# A minibinder against the bacterial toxin YeeV

An isoleucine on a helix of the bacterial toxin YeeV was the landmark of this site: a hydrophobic knob with small polar side chains on one side and a run of basic ones on the other. A helical minibinder of 65 residues lay across it.

Target sequence: MQTQQLSSTGETSPRPSPVEIWQRLLSHLLDRHYGLTLNDTPFGNDGVIKEHIEAGISLCDAVNFIVEKYDLVRTDRSGFNTETQSPLLTSIDILRARKATGLMTRNDYKVVTDITTGKYSGATQ

Starting binder: SSAEEAVRARLRRYFRVLRDFGEEGTADIMEREVRSMNVRQLERLAPSLYRALKELGLGEAAEAQ

Predicted complex (target, then binder):
């Protein structure tokens, strides 16, 4: 990587890389549900994201690990109560994030599905 | 219980809608997620999934099944 891991990949095309897909979704999910930025978590490091993708870890599991490790609470619910509501995400939240970030188009949704569900292991480019 | 059976049947219909839309991987993961849920969790999840399907333009399919 010459400057930044992300910028050295050269992903400026309309088809984002797996790491870029994770970055856009993680940034949205962390901000929307927990009021955090990507850089507030280990996922500010592209290599960490790449390791999770290559290990076949789903996006949902990756976020929930952070939520549990750091005892995060939801900020997107009026009156959130940890006694009656789980702070964890489900695959529904991932699906909504894909829609909100423009990653549900017919041209690339299969690849995004595979990347976010842990089925991406370099089988496609 | 009868209530649990009903909500699990509802969720299976929504998973079928997702699969027909081409979201097999998402449906597979959701099927895994619901295995460990109690009926209260399922009853919160089902309306949330329905709303997500509506946002995808699949509301009529979800209601027809």
């Amino acid at each position: 990587m010459q400057t930044q891991q992300l910028s050295s990949t050269g992903e400026t095309s309309p088809r984002p890389s797996p790491v870029e897909i994770w970055q856009r979704l993680l940034s949205h999910l962390l901000d929307r549900h927990y009021g955090l930025t990507l850089n507030d978590t280990p996922f500010g490091n592209d290599g960490v994201i790449k390791e999770h993708i290559e290990a076949g870890i789903s996006l949902c599991d990756a976020v929930n690990f952070i939520v549990e490790k750091y005892d995060l609470v939801r900020t997107d619910r009026s009156g959130f109560n940890t006694e009656t509501q789980s702070p964890l995400l489900t695959s529904i939240d991932i699906l909504r994030a894909r829609k909100a970030t423009g990653l549900m188009t017919r041209n690339d949704y299969k690849v995004v599905t595979d990347i976010t569900t842990g089925k991406y292991s370099g089988a496609t480019q | 219980s009868s209530a649990e059976e009903a909500v699990r049947a509802r969720l299976r219909r929504y998973f079928r809608v997702l699969r027909d839309f081409g979201e097999e991987g998402t449906a597979d993961i959701m099927e895994r997620e619901v295995r460990s849920m109690n009926v209260r969790q399922l009853e919160r999840l089902a309306p949330s999934l329905y709303r997500a399907l509506k946002e995808l333009g699949l509301g009529e399919a979800a209601e027809a099944q």

The structures described here were computed, as was every judgment about binding, and nothing was measured.

At the start, the binder's Met30, Leu45 and Leu49 surrounded that isoleucine, Ile92. Binder helix 3 ran past the target's Arg96, helix 2 stretched from the target's Lys119 to its Thr90 and Ser91, and the loop after helix 1 faced its Arg98 and Thr113. Each variant carried one swap in the binder and was compared with the reference, meaning the best design up to that point.

## Around the target's Arg96 and Arg98

The swap S48D, in helix 3, was predicted to improve binding. Ser48 had hydrogen-bonded to the target's Arg96 through both side chain and backbone. Aspartate kept the backbone bond, formed a salt bridge with the arginine and also rested against the target's Ile92. A short carboxylate probably suited this basic neighbor better than a neutral hydroxyl had. Asp48 was carried forward in the new reference.

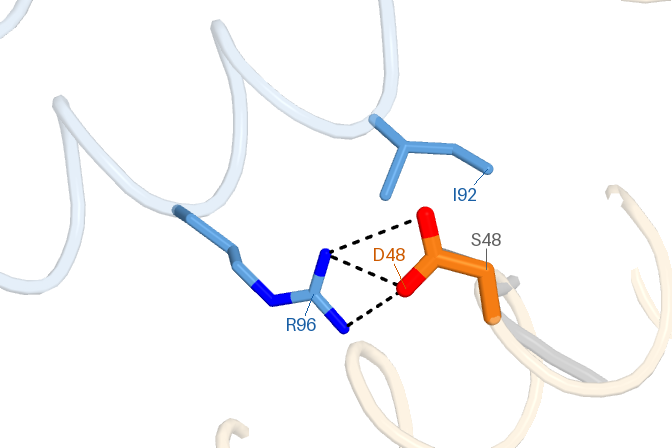
S48D beside the target's Ile92 and Arg96, with the old side chain in gray, the new one in orange and target residues in blue. Each close-up shows one of several predicted models, with close polar atoms joined by dashes; the description keeps to bonds found in a majority of the models.

T26L, in helix 2, came out behind in the prediction. Thr26 had leaned on the target's Leu95, and with leucine in its place the binder could not be positioned reliably. Pairing two leucines might look attractive, but the longer side chain may have lacked room so near the target's Arg98 and Thr113.

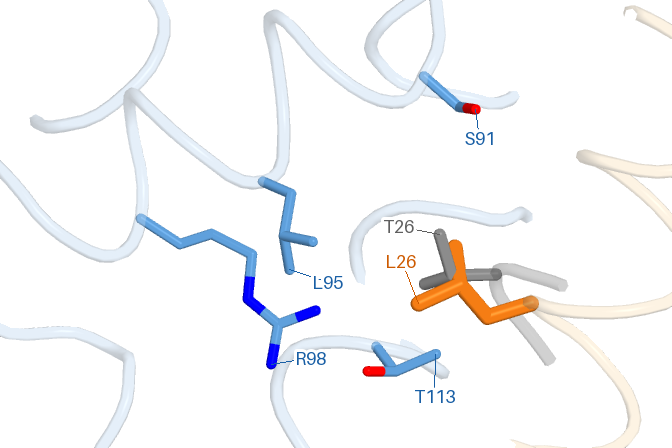
T26L with the target's Ser91, Leu95, Arg98 and Thr113.

In the loop before helix 2, E23H was predicted to impair binding severely. Glu23 had made a salt bridge with the target's Arg98 while both touching and hydrogen-bonding to its Thr113. The variant gave no trustworthy complex. Histidine is shorter, stiffer and mostly uncharged, so it presumably could not serve the arginine and the threonine together.

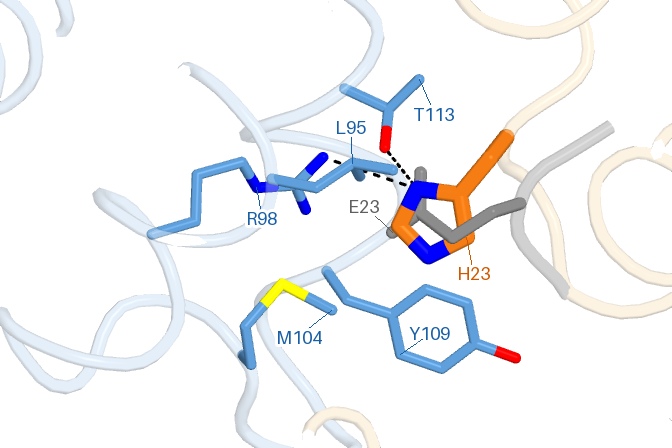
E23H among the target's Leu95, Arg98, Met104, Tyr109 and Thr113.

## Along helix 3

With A52D, the design fell far behind in the prediction. Ala52 had sat against the target's Arg96, so another acid might have seemed welcome, yet no dependable binding mode emerged. The position also faced the target's Ile92, and a likely cost was pushing a charged group into a hydrophobic, partly buried space. A nearby arginine was evidently not enough to justify an acid.

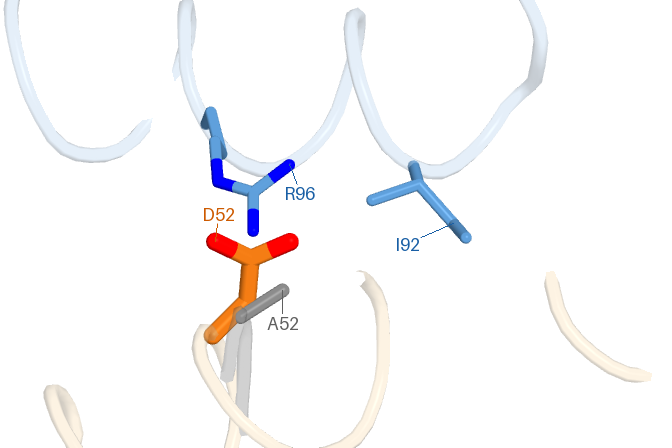
A52D laid onto the reference pose, with the target's Ile92 and Arg96.

L56R also impaired predicted binding by a wide margin. Leu56 had nestled against the target's Lys99 and Met104, whereas the placement of the arginine variant was uncertain. The swap probably lost a nonpolar contact with the methionine while bringing positive charge up to the lysine.

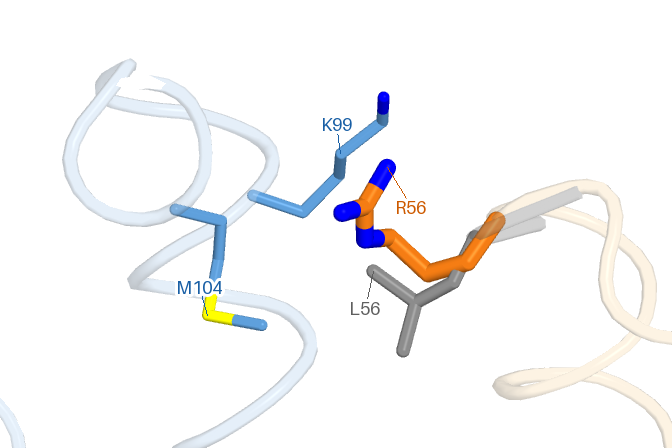
L56R superimposed on the reference pose, next to the target's Lys99 and Met104.

One residue earlier, E55W came out behind in the prediction, though less drastically. Glu55 had been salt-bridged to the target's Arg96. Tryptophan can stack against an arginine, but there was no reliable model to show it doing so here. The lost charge pair, the added bulk or both could have been responsible.

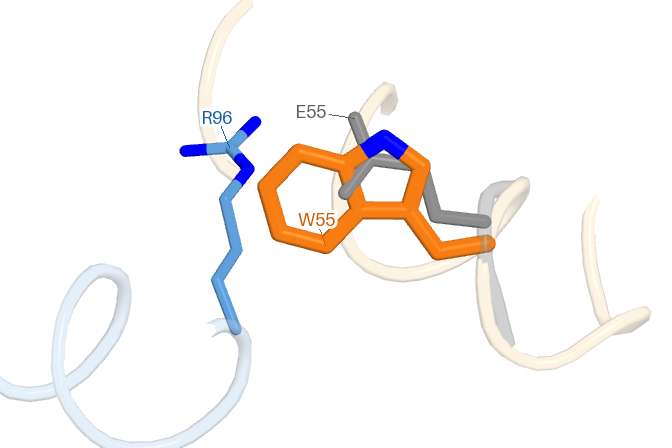
E55W placed on the reference pose, alongside the target's Arg96.

## The patch around the target's Ile92

The prediction put M30H, in helix 2, far behind the reference. Met30 had spread across the target's Ser91, Ile92 and Leu95, the kind of uneven surface that a flexible, nonpolar chain follows well. Histidine left the docking unresolved, plausibly because a rigid polar ring matched neither the shape nor the chemistry.

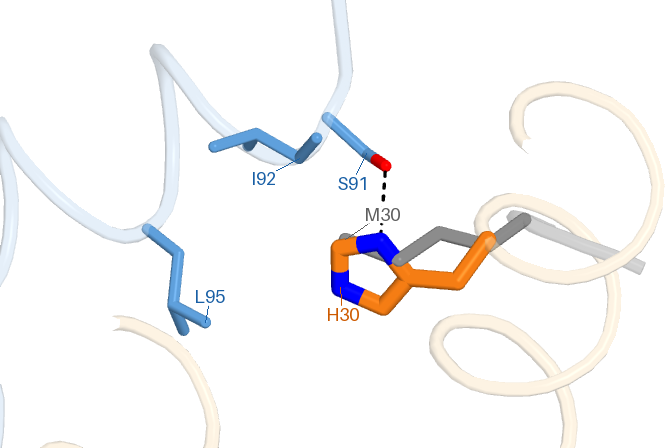
M30H facing the target's Ser91, Ile92 and Leu95.

L45Y, in helix 3, was predicted to improve binding greatly. Leu45 had contacted only Ile92 of the target, and tyrosine held that contact while extending to Thr90. Elsewhere, the binder's Glu33 settled against the target's Ser91 and its Leu56 against the target's Leu95, from which the binder's Thr26 eased away. The larger ring seemed to cover more of the patch and reseat the binder a little. Tyr45 joined Asp48 in the reference.

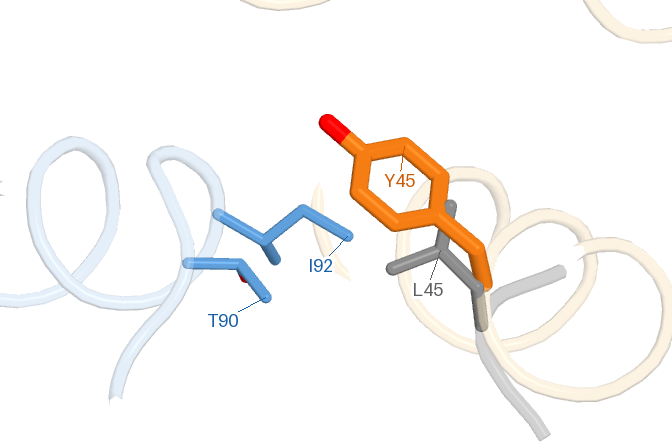
L45Y with the target's Thr90 and Ile92.

## The binder's loop and the target's Thr90–Ser91 edge

Placing G22W in the loop after helix 1 sharply impaired predicted binding. Gly22 had only grazed the target's Tyr109, and the variant had no well-defined bound position, so lost contacts offered little explanation. Glycine allows tight approaches and unusual backbone angles, and tryptophan could have disturbed either.

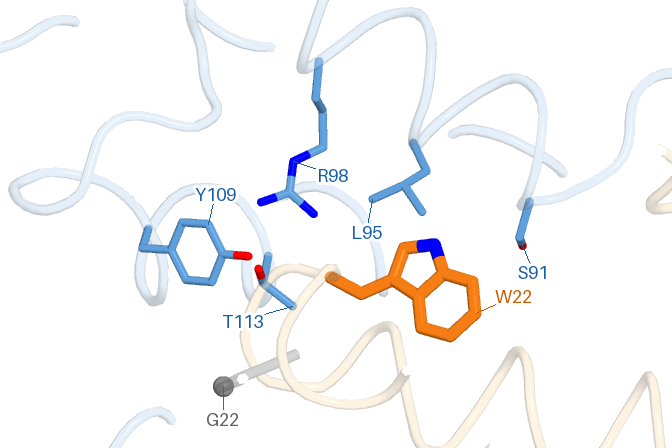
G22W overlaid on the reference pose, amid the target's Ser91, Leu95, Arg98, Tyr109 and Thr113.

E33R, in helix 2, finished far behind in the prediction. Glu33 had lain against the target's Thr90 and Ser91, hydrogen-bonding to both the backbone and the hydroxyl of the serine. Ser91 stood at the beginning of a helix, where exposed backbone amides commonly welcome a carboxylate. Arginine, a donor where an acceptor was apparently needed, made no lasting contact with the target.

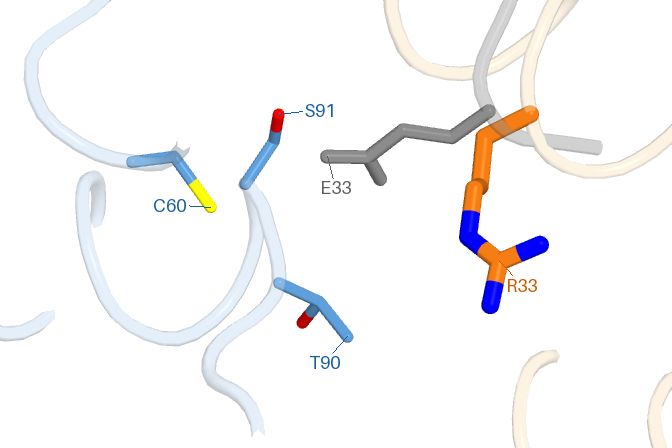
E33R near the target's Cys60, Thr90 and Ser91.

R44T left predicted binding essentially unchanged. Arg44, in helix 3, had merely brushed Thr84 in a target loop, and threonine found no consistent partner. The position appeared to be peripheral, and the reference kept its arginine.

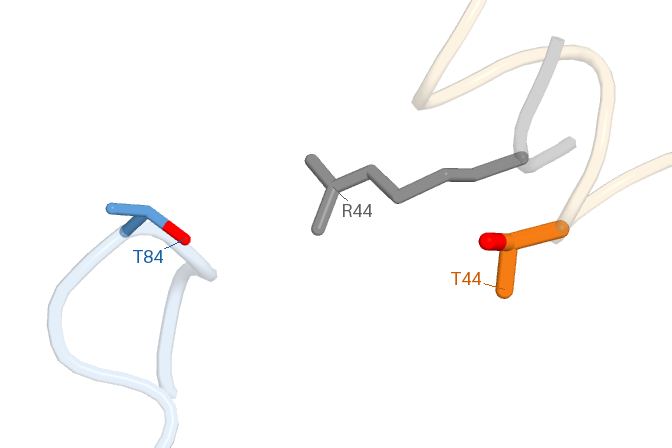
R44T and the target's Thr84.

The variant E33A came out far behind in the prediction. Alanine could make none of the glutamate's side-chain hydrogen bonds to the target's Ser91, and the complex became uncertain. Since this swap added neither bulk nor positive charge, it suggested that losing the glutamate was costly in itself.

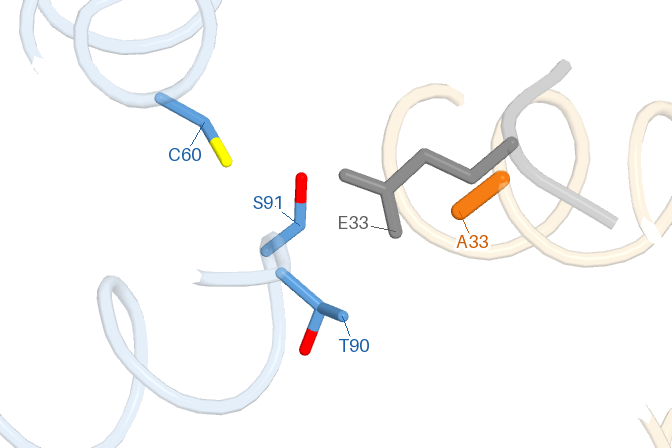
E33A set onto the reference pose, with the target's Cys60, Thr90 and Ser91.

## The flank from the target's Met104 to Lys119

D28A, in helix 2, was predicted to impair binding heavily. Asp28 had only marginal contact with the target's Lys119 in this reference, although the two had formed a salt bridge in the starting model. The alanine variant could not be docked with confidence. So faint a contact did not account for so large an effect, though attraction between the charges may have mattered even at a distance.

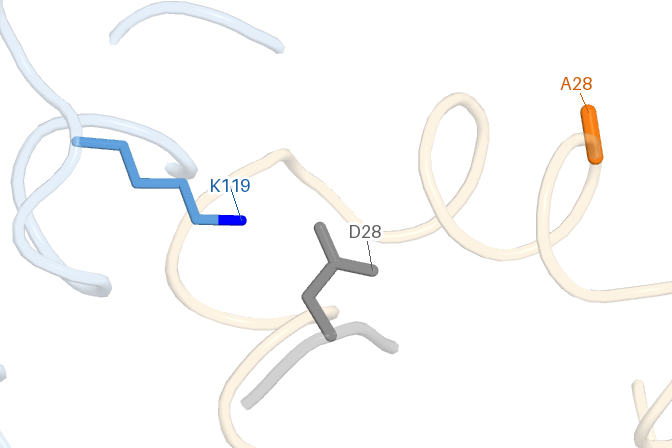
D28A mapped onto the reference pose, beside the target's Lys119.

T26S came out level in the prediction. Thr26 by now just skimmed the target's Arg98 and Thr113. Serine did likewise and lightly touched the target's Leu95, against which the binder's Met30 packed again. Taken with T26L, this suggested a position suited to small polar residues. Threonine stayed in the reference.

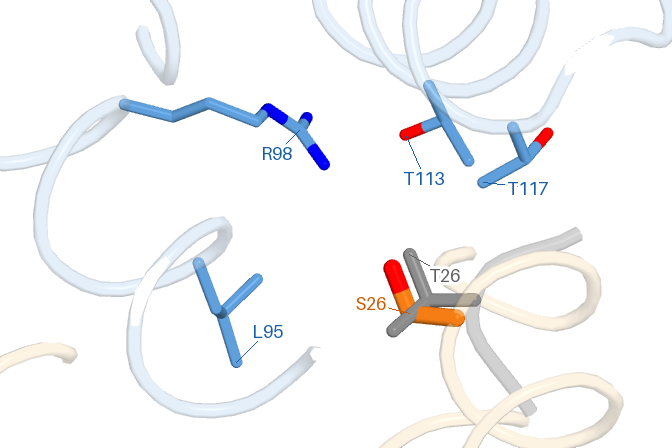
T26S with the target's Leu95, Arg98, Thr113 and Thr117.

In helix 1, F21E made no appreciable difference to predicted binding. Phe21 had made glancing contact with the target's Met104 and Tyr109 in this reference, and glutamate retained only a light touch on Tyr109. Tolerance of such a different side chain implied that the ring contributed little. The swap was not kept.

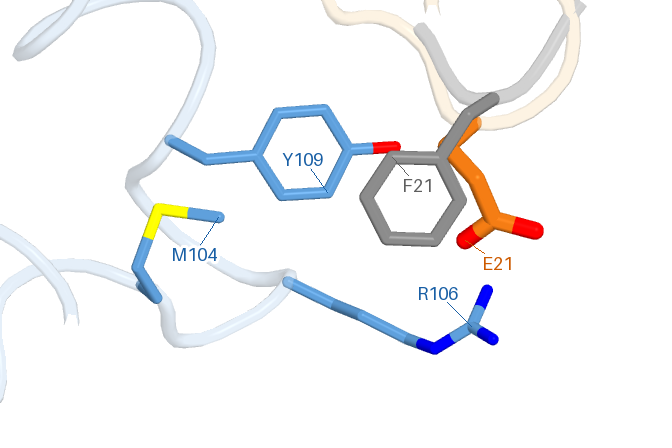
F21E near the target's Met104, Arg106 and Tyr109.

## The target helix from Ser91 to Lys99

A52M, in helix 3, came out ahead in the prediction. Ala52 had scarcely reached the target's Ile92 and Arg96 in this reference, whereas methionine lay along Ile92, Leu95, Arg96 and Lys99. There were trade-offs: the binder's Asp48 lost its backbone hydrogen bond to Arg96, and its Glu55 gave up the salt bridge to that arginine and rested on Lys99.

The contrast with A52D suggested an underfilled hydrophobic hollow, lined partly by the aliphatic stems of the basic residues. Filling it apparently outweighed the polar contacts surrendered, and Met52 entered the reference.

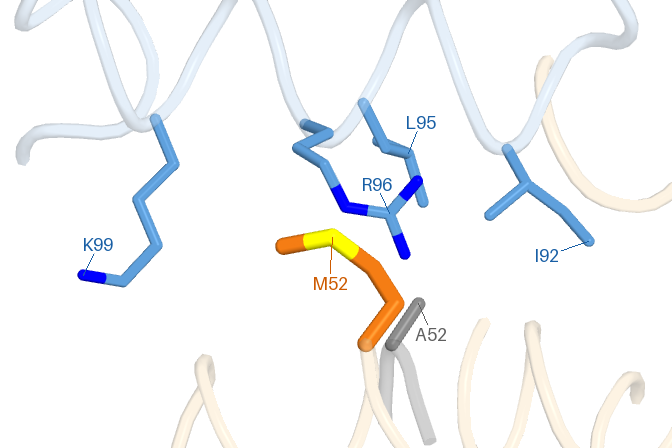
A52M among the target's Ile92, Leu95, Arg96 and Lys99.

Against that reference, E33K was predicted to impair binding severely. The glutamate's packing on the target's Thr90 and Ser91 vanished along with its hydrogen bonds, and lysine held on to nothing in their place. The binder's Glu23 gained contact with the target's Tyr109, which did not compensate. As with arginine, the likely trouble was a side chain unable to accept those bonds.

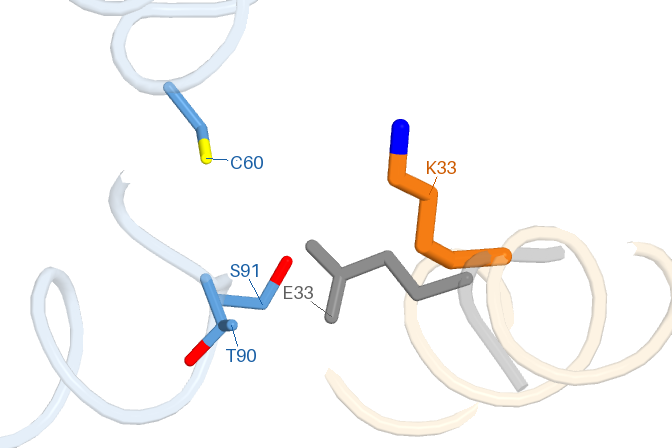
E33K beside the target's Cys60, Thr90 and Ser91.

E33D came out behind in the prediction, by a smaller margin than the other swaps at this position. Aspartate only just reached the target's Ser91, losing the hydrogen bonds and the contact with Thr90, while the binder's Glu23 again met the target's Tyr109. Keeping the charge may have softened the loss, but the side chain seemed to be one methylene too short.

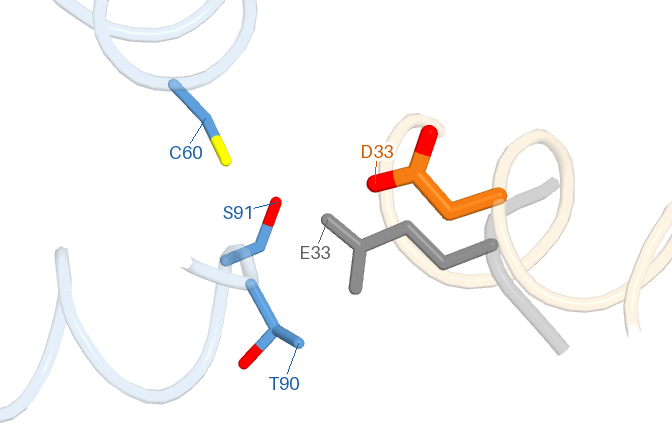
E33D with the target's Cys60, Thr90 and Ser91.

## The interface as a whole

The best design was S48D+L45Y+A52M, which came out far ahead of the start in the prediction and had a confidently modelled interface.

Final binder: SSAEEAVRARLRRYFRVLRDFGEEGTADIMEREVRSMNVRQLERYAPDLYRMLKELGLGEAAEAQ

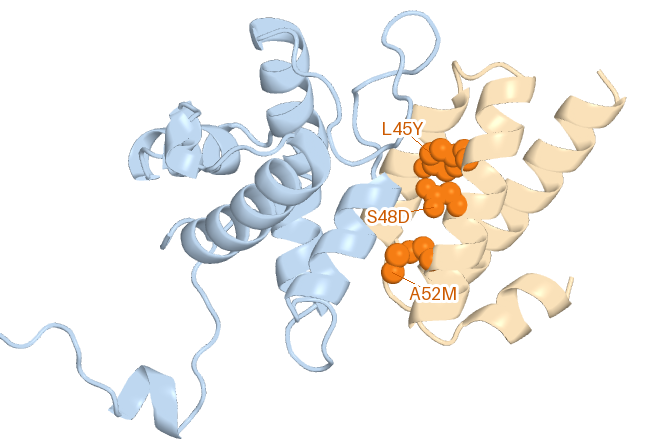
The whole final complex, with the target in pale blue, the binder in pale orange and the side chains of S48D+L45Y+A52M as orange spheres.

The predictions favored a largely hydrophobic cover over the target's Ile92 and the helix that followed it. On the binder, that meant flexible Met30, aromatic Tyr45 extending to the target's Thr90, and long, nonpolar Met52. Leu49 also touched Ile92 but was never varied, and Leu56 continued the cover to the target's Lys99 and Met104.

Around this core, they favored precisely placed acids: Glu33 at its full length for the target's Ser91, Glu23 for its Arg98 and Thr113, Asp28 for its Lys119 (a salt bridge again in the final model), and Asp48 for its Arg96, despite the like charge of the target's Asp93 nearby. Binder positions 21 and 44 each tolerated the one swap tried, and position 26 accepted either threonine or serine.

They disfavored charged or polar side chains in the cover at binder positions 30, 52 and 56, added bulk at 22 and 26, tryptophan at 55, and every replacement tried for Glu23, Asp28 or Glu33.